Designing a nanobody against a bacterial GAF domain

A binder at this site had to cover a patch where hydrophobic side chains lie close to charged ones. Burying the first kind is usually rewarded, whereas stripping water from the second carries a cost. The target was a GAF domain-containing protein from Betaproteobacteria, and the binder was a 114-residue nanobody. Every structure here was modelled, and every verdict comes from a predicted interface rather than a measured affinity.

Target sequence: MVNDEQRRLEKLYALGLLDSAPEDFFDTITRVASTILDTPISLISLVDEHRQWFKSKHGVEVSETARDISFCTHAVESGEQLIVENALTDERFARNPLVLNAPNIRFYAGIPIKSLEGYALGTLCVIDEKPKKPTEKELAG

Starting nanobody sequence: QVQLVESGGGLVQAEGSLRLSCLVSGDLLRYFDVGWYRQAPGKQREFVARITVSGRTTYADSVRGRFTISKDNSKKTLYLQMGSLQPEDTAVYYCRLELFPGYWGQGTQVTVSS

Modelled complex:
Amino acid sequence: MVNDEQRRLEKLYALGLLDSAPEDFFDTITRVASTILDTPISLISLVDEHRQWFKSKHGVEVSETARDISFCTHAVESGEQLIVENALTDERFARNPLVLNAPNIRFYAGIPIKSLEGYALGTLCVIDEKPKKPTEKELAG
Amino acid sequence: QVQLVESGGGLVQAEGSLRLSCLVSGDLLRYFDVGWYRQAPGKQREFVARITVSGRTTYADSVRGRFTISKDNSKKTLYLQMGSLQPEDTAVYYCRLELFPGYWGQGTQVTVSS
């Protein structure tokens, strides 16, 4: 368990993306995701040891938060997409500071971004303050 | 409810030192980046210092080497140690918690006399 997380972090650090300047490639991806899912917020979140750091952020100004309150961490740990249709009714998130305070998350959808070796390094996600049930077509896009 | 309460301001002579504190409600200091800003009379509010969740610090050029930002999560307090103070450091100092959007305290006055 610890060695697997250490290897995941090694792959993340090898990318050299943490704390780097914004890049048009990633910003285009978050902008498109926001459009496809019709959400005000989209992020590419990299999950570091103790924080999530946003390589791309559409609709928000914040650069990072603690890992403990991250929705994206749940997708990273499972290695699978995470869909939360209404965070207020989900035991994992109902008392989360990001749900109780701005941005008042209700809807979250995220897919893991994986290294070639299969380690989940972060997520591409979309976020809305309103509950949502995405269609299969929207999720495929 | 988010609450930020600054303290420690006052009058100090040039070349003096002062330590500002900002008490942050709940466990919010643990989860979000925090910083100090200041606003001199007739001027726009400007960035002073920031400390990240992981403890990395960033300073405005005008204060680098003279001010030190720190925090103590167990005391829920953000600090700004200000040294080598000059009259141009006179301003209202605000703490800011970097939520979406950020939250501001009410500020504490720092006055540096010559």

Residues are numbered sequentially along each chain, without an antibody numbering scheme. In the starting model, the nanobody's Tyr31 and Phe32 in CDR1 lay against the target around Ile69, while Val53 and Arg56 in CDR2 met the strand carrying Glu64 to Ala66. In CDR3, Phe100 rested in a largely hydrophobic patch. Each round mutated the incumbent, the best design so far, and was judged against it.

Round 1. Phe32 to Trp and Asp33 to Arg in CDR1, with Leu99 to Phe in CDR3, were predicted to be severely deleterious. Phe32 had nestled against the target's Thr65, Ile69 and Leu98, Asp33 had lain against its Glu64, and Leu99 had grazed its Val62. The mutant could not be placed reliably on the target. Three larger side chains may have crowded the interface, but none could be blamed individually.

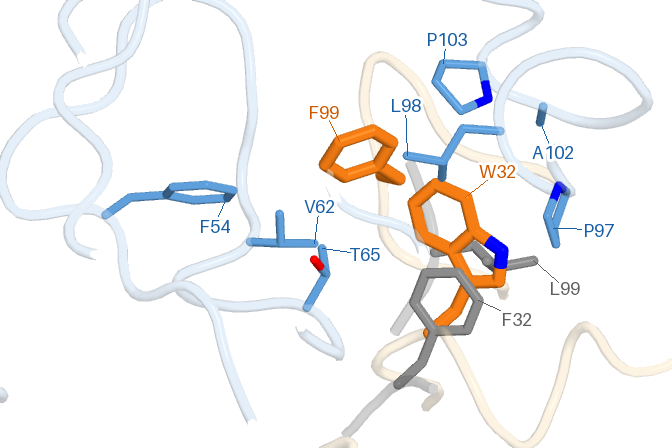
Phe32 to Trp and Leu99 to Phe near the target's Val62, Thr65, Leu98 and Ala102, with old side chains in gray, new ones in orange and target residues in blue. In every panel, a dashed line is a polar contact in that particular model; the text counts only contacts that most of the models share.

Round 2. Ser54 to Gly in CDR2 was predicted to be neutral, and the incumbent stayed. The serine had only brushed the target's Glu64, and glycine made no lasting contact, so the hydroxyl apparently contributed little.

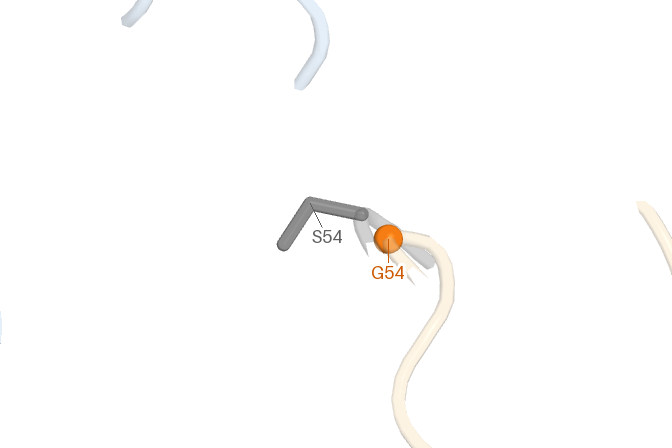
Ser54 to Gly, with no target residue near enough to be drawn.

Round 3. Thr52 to Ser, also in CDR2, was predicted to be harmless but brought no gain. Both residues just reached the target's Glu64. Removing threonine's methyl group evidently cost little at so light a contact.

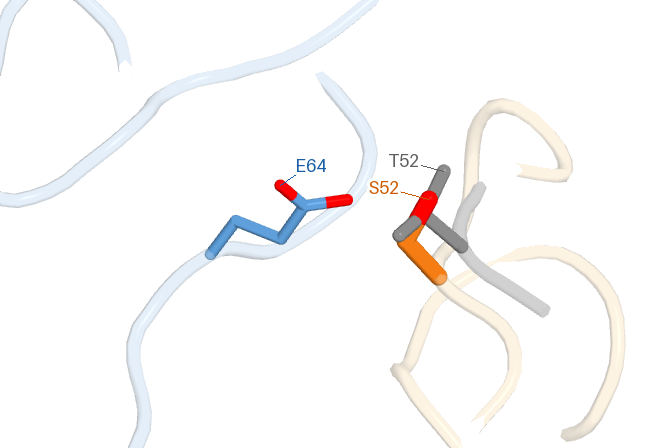
Thr52 to Ser beside the target's Glu64.

Round 4. With Phe32 to Tyr, Asp33 to Leu and Pro101 to Thr, computed binding went down sharply, and no dependable binding arrangement emerged. The mutations added a hydroxyl to a ring in mostly nonpolar surroundings, set a hydrophobic group beside the target's Glu64, and removed a rigid CDR3 proline that had skimmed its Ala102. Any of these could have mattered. This round and the first both altered the binder's positions 32 and 33, which cast suspicion on that pair without settling the matter.

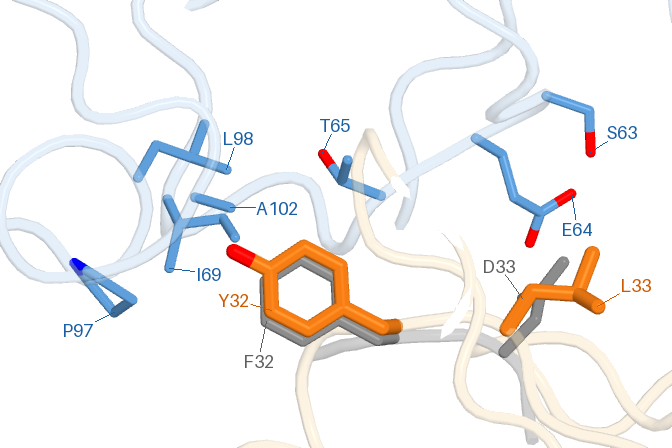
Phe32 to Tyr and Asp33 to Leu near the target's Glu64, Thr65, Ile69 and Leu98.

Round 5. Phe100 to Ile in CDR3 was predicted to be harmful. The phenylalanine had spanned the target's Phe54, Val60, Val62, Thr65, Leu98 and Pro103. Isoleucine kept Val60, Val62 and Pro103 but lost the rest. Hydrophobicity alone therefore seemed insufficient, and the patch probably needed the reach and broad face of a ring.

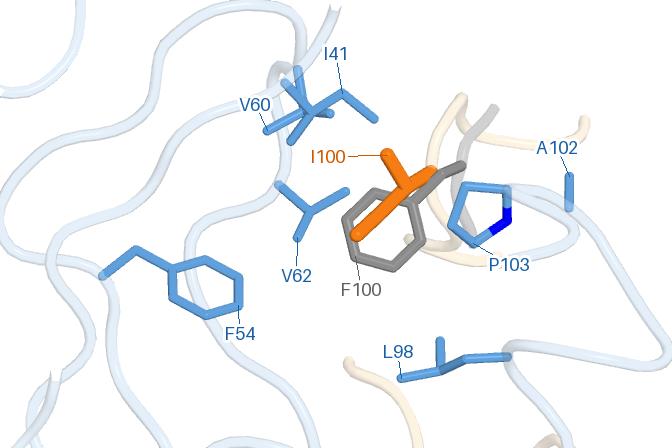
Phe100 to Ile among the target's Phe54, Val60, Val62, Leu98 and Pro103.

Round 6. Arg56 to Gln in CDR2 was predicted to be tolerated, with no improvement on the incumbent. Arginine had formed salt bridges with the target's Asp19 and Glu64, and glutamine held no persistent contact. Salt bridges can be worth little when they compete with water, and here the target's nearby Arg51 may also have offset the attraction.

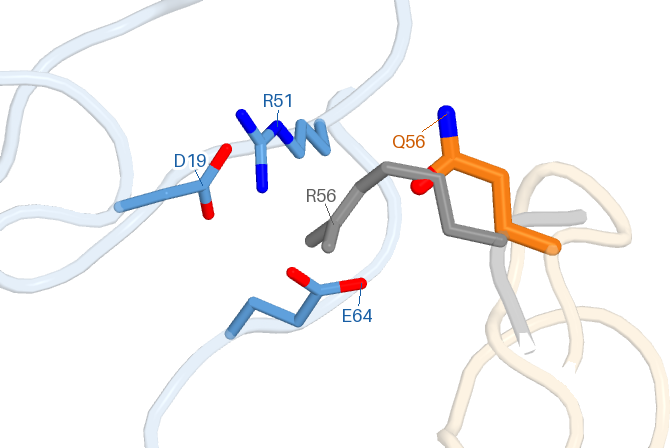
Arg56 to Gln near the target's Asp19, Arg51 and Glu64.

Round 7. Tyr103 to Arg in CDR3 was predicted to be beneficial, and this design became the incumbent. The tyrosine had made no consistent contact, and the arginine only grazed the target's Ala102. So faint a contact did not explain the gain. An effect on loop shape or overall charge was possible.

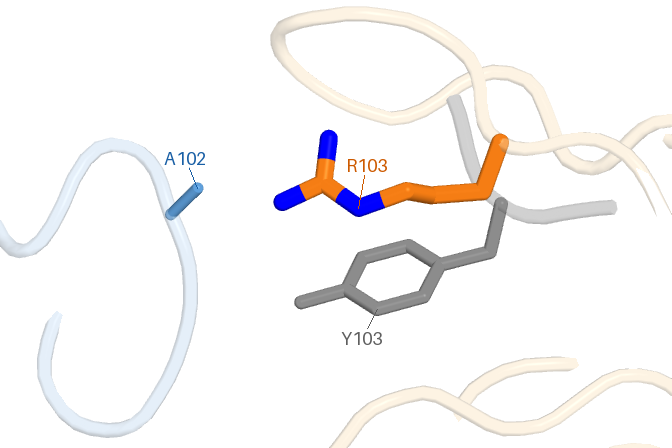
Tyr103 to Arg near the target's Ala102.

Round 8. When Asp33 was changed to Arg, this time alone, computed binding went down and the mutation was dropped. Aspartate had sat against the target's Glu64 despite their like charges, so a positive residue might have seemed the natural partner. Yet arginine formed no salt bridge and merely brushed the target's Ser63. The binder's Val53 gained packing and a backbone hydrogen bond with Glu64, but the design still lost ground. The long side chain may not have fitted where aspartate had.

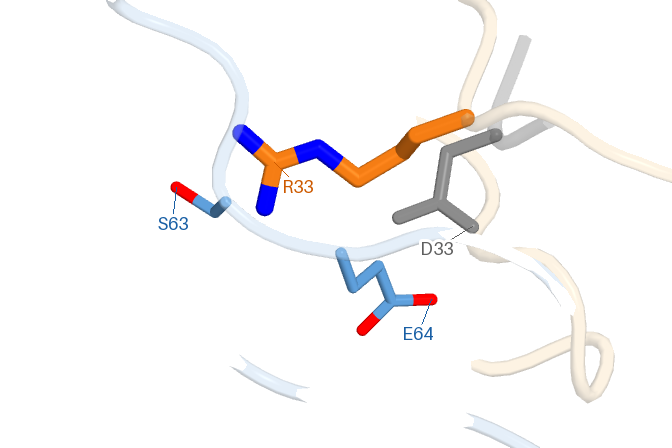
Asp33 to Arg beside the target's Ser63 and Glu64.

Round 9. Tyr31 to Leu in CDR1 was predicted to be neutral and was not carried forward. Leucine kept the backbone-to-backbone hydrogen bond with the target's Ala66 and still leaned on Ala66 and Ile69, but lost Pro97. The binder's Val53 again picked up its hydrogen bond to the target's Glu64. Position 31 appeared to depend more on its main chain and some nonpolar bulk than on an aromatic ring.

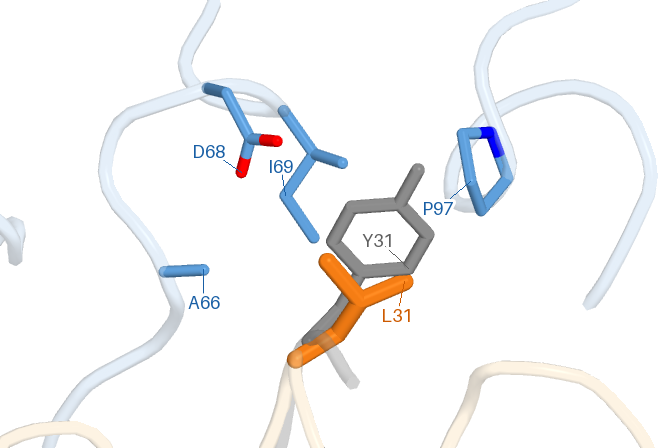
Tyr31 to Leu near the target's Ala66, Asp68, Ile69 and Pro97.

Round 10. Leu28 to Trp, Asp33 to Glu and Leu99 to Tyr were together predicted to be highly advantageous, and all three entered the incumbent. In CDR1, Leu28 had scarcely reached the target's Asn101, whereas tryptophan lay against both Pro97 and Asn101. In CDR3, Tyr99 exchanged leucine's faint contact with the target's Val62 for packing against Ala102 and a hydrogen bond to its backbone. Glu33 stayed against the target's Glu64, as aspartate had.

The surrounding contacts shifted too. The binder's Phe32 gained the target's Val62, and Val53 gained packing and a backbone hydrogen bond with Glu64. Meanwhile, the binder's Tyr31 lost its packing with Ala66, and Phe100 lost Thr65 and Leu98. The two new aromatics plausibly helped by turning marginal contacts into substantial ones, although no mutation was tested separately.

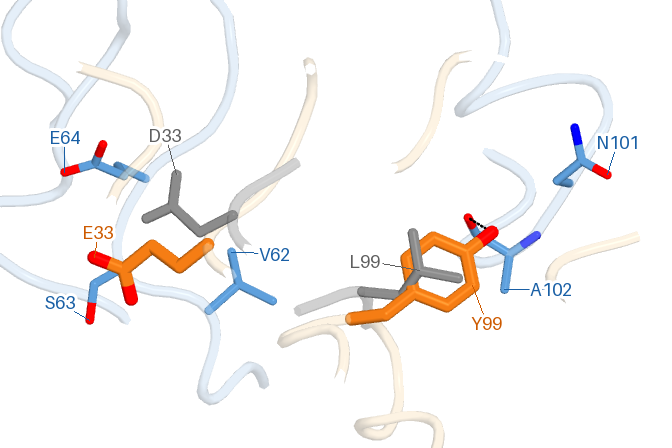
Asp33 to Glu and Leu99 to Tyr near the target's Val62, Ser63, Glu64, Asn101 and Ala102.

Round 11. Arg56 to Tyr left computed binding about level, so arginine remained. The salt bridge to the target's Asp19 disappeared, as did the repulsion from its Arg51, and tyrosine found no stable partner. Together with round 6, this suggested that the position added little overall.

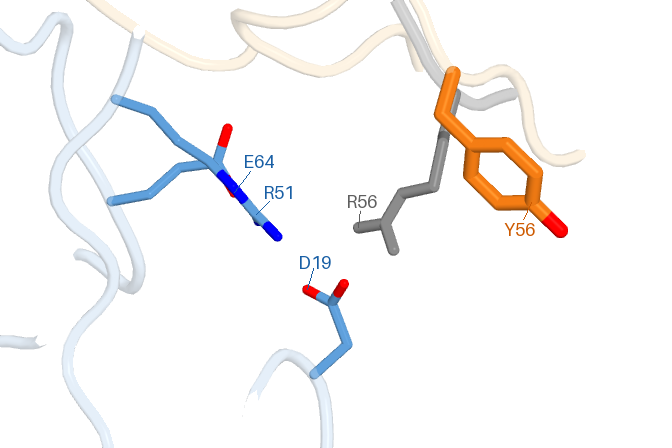
Arg56 to Tyr near the target's Asp19, Arg51 and Glu64.

Round 12. Glu33 to Tyr was predicted to be damaging. Tyrosine removed the like-charge pairing with the target's Glu64, hydrogen bonded to it, and lay against both Ser63 and Glu64. The binder's Glu98 also gained packing with the target's Val62 and hydrogen bonds to Ser63. These apparently favorable contacts did not account for the decline. With round 8, the result suggested that position 33 suited a smaller acidic residue better than a bulky one, though size and charge were not separated.

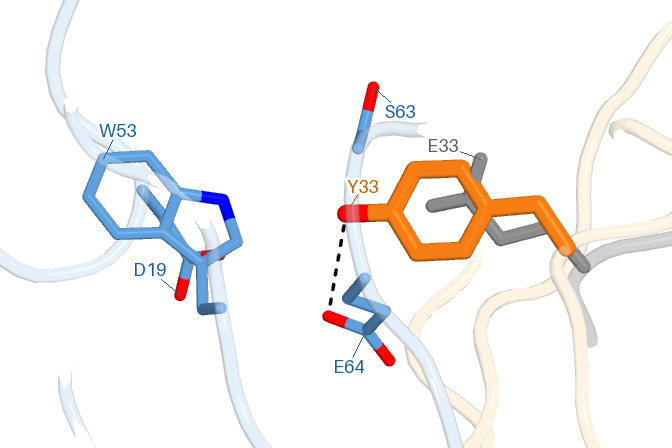
Glu33 to Tyr near the target's Asp19, Trp53, Ser63 and Glu64.

Round 13. The combination of Phe32 to Ser, Thr52 to Lys and Phe100 to Met was predicted to be very harmful. Serine gave up the ring's contacts with the target's Val62, Thr65 and Ile69. Methionine retained Val60, Val62 and Pro103 but lost Ala102. Lysine settled against the target's Glu64, and the binder's Tyr99 gained Leu98. Removing two central aromatic rings was the likeliest cause, but the damage could not be apportioned.

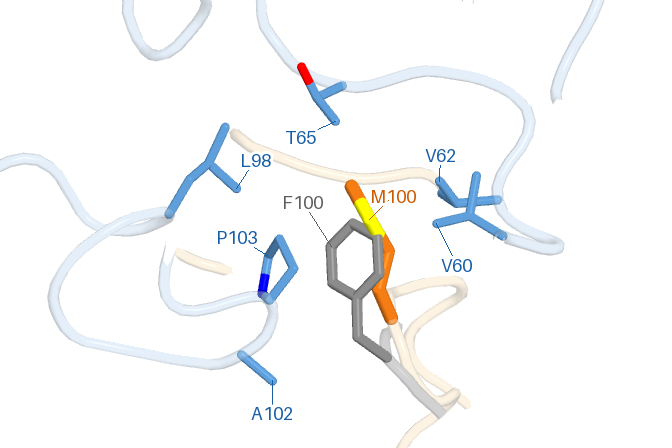
Phe100 to Met among the target's Val60, Val62, Ala102 and Pro103.

Round 14. Val53 to Asp in CDR2 was predicted to be deleterious and was discarded. Valine had covered the target's Glu64, Thr65 and Ala66, with its backbone hydrogen bonded to Glu64. Aspartate lost that bond and touched only Glu64, acid against acid. The binder's Arg56 regained a salt bridge to Glu64, while Glu33 lost contact with it. A negative charge probably disrupted the close fit that a small nonpolar side chain had allowed.

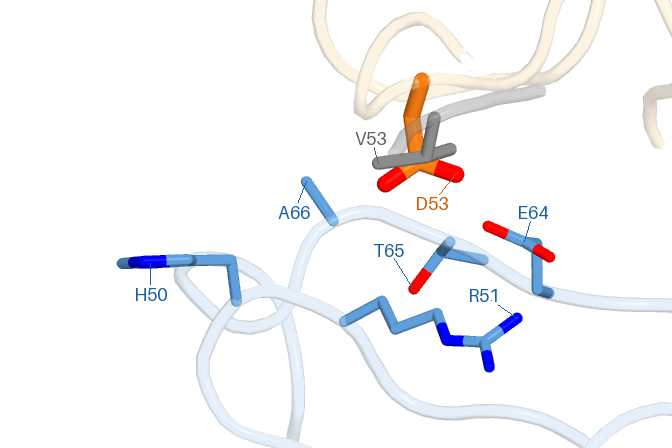
Val53 to Asp near the target's Arg51, Glu64, Thr65 and Ala66.

Round 15. Thr52 to Asn was predicted to be helpful, and it joined the incumbent. Threonine had only skimmed the target's Glu64, whereas asparagine rested against it. The slightly longer, uncharged amide may have closed a gap that neither threonine nor serine filled, although no new hydrogen bond was evident.

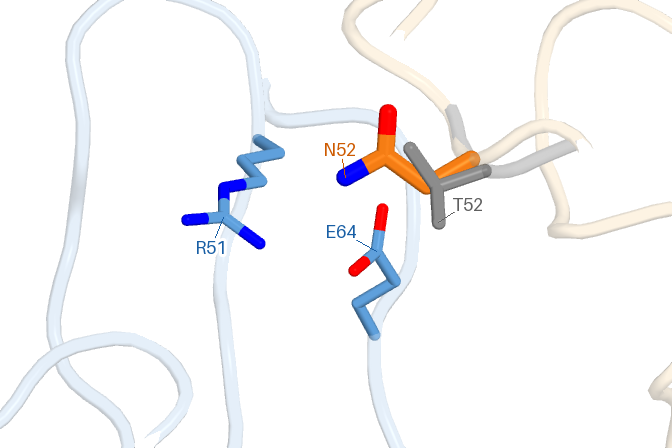
Thr52 to Asn near the target's Arg51 and Glu64.

The best design was the one from round 15, carrying Leu28 to Trp, Asp33 to Glu, Thr52 to Asn, Leu99 to Tyr and Tyr103 to Arg. Its computed binding was far better than that of the starting nanobody. Its interface was modelled with confidence and included a salt bridge from the binder's unchanged Arg30 to the target's Asp68.

Final nanobody sequence: QVQLVESGGGLVQAEGSLRLSCLVSGDWLRYFEVGWYRQAPGKQREFVARINVSGRTTYADSVRGRFTISKDNSKKTLYLQMGSLQPEDTAVYYCRLEYFPGRWGQGTQVTVSS

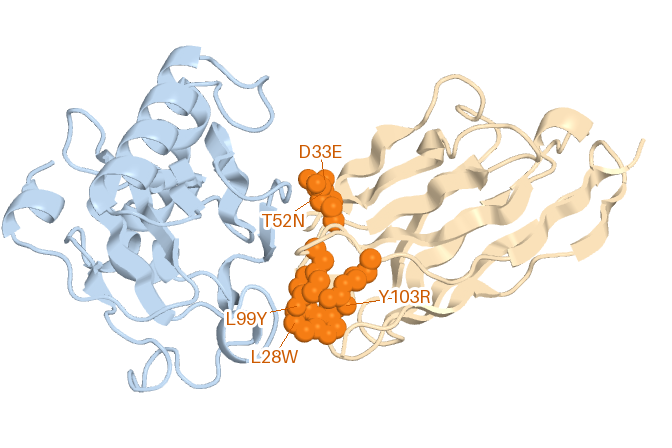
The final complex, with the target in pale blue, the binder in pale orange and the side chains that differ from the start as orange spheres.

For this target, the predictions favored an aromatic core. The binder's Phe100 covered the target's Val60, Val62, Ala102 and Pro103, and its Phe32 met Val62, Thr65 and Ile69. Every design that replaced either ring fared worse, although Phe32 was never changed alone. At the rim, the predictions favored the binder's Trp28 against Pro97 and Asn101 and its Tyr99 bonded to the backbone of Ala102, both introduced along with Glu33. Arginine was preferred to tyrosine at the binder's position 103, for unclear reasons.

Around the target's Glu64, fit seemed to count for more than charge pairing. The predictions favored a small nonpolar residue at the binder's position 53, asparagine at 52 and an acid at 33. Position 31 accepted tyrosine or leucine, both keeping the backbone bond to the target's Ala66, while 54 and 56 were permissive. The changes to avoid, according to the models, were a non-aromatic residue at 100, an acid at 53, and arginine or tyrosine at 33.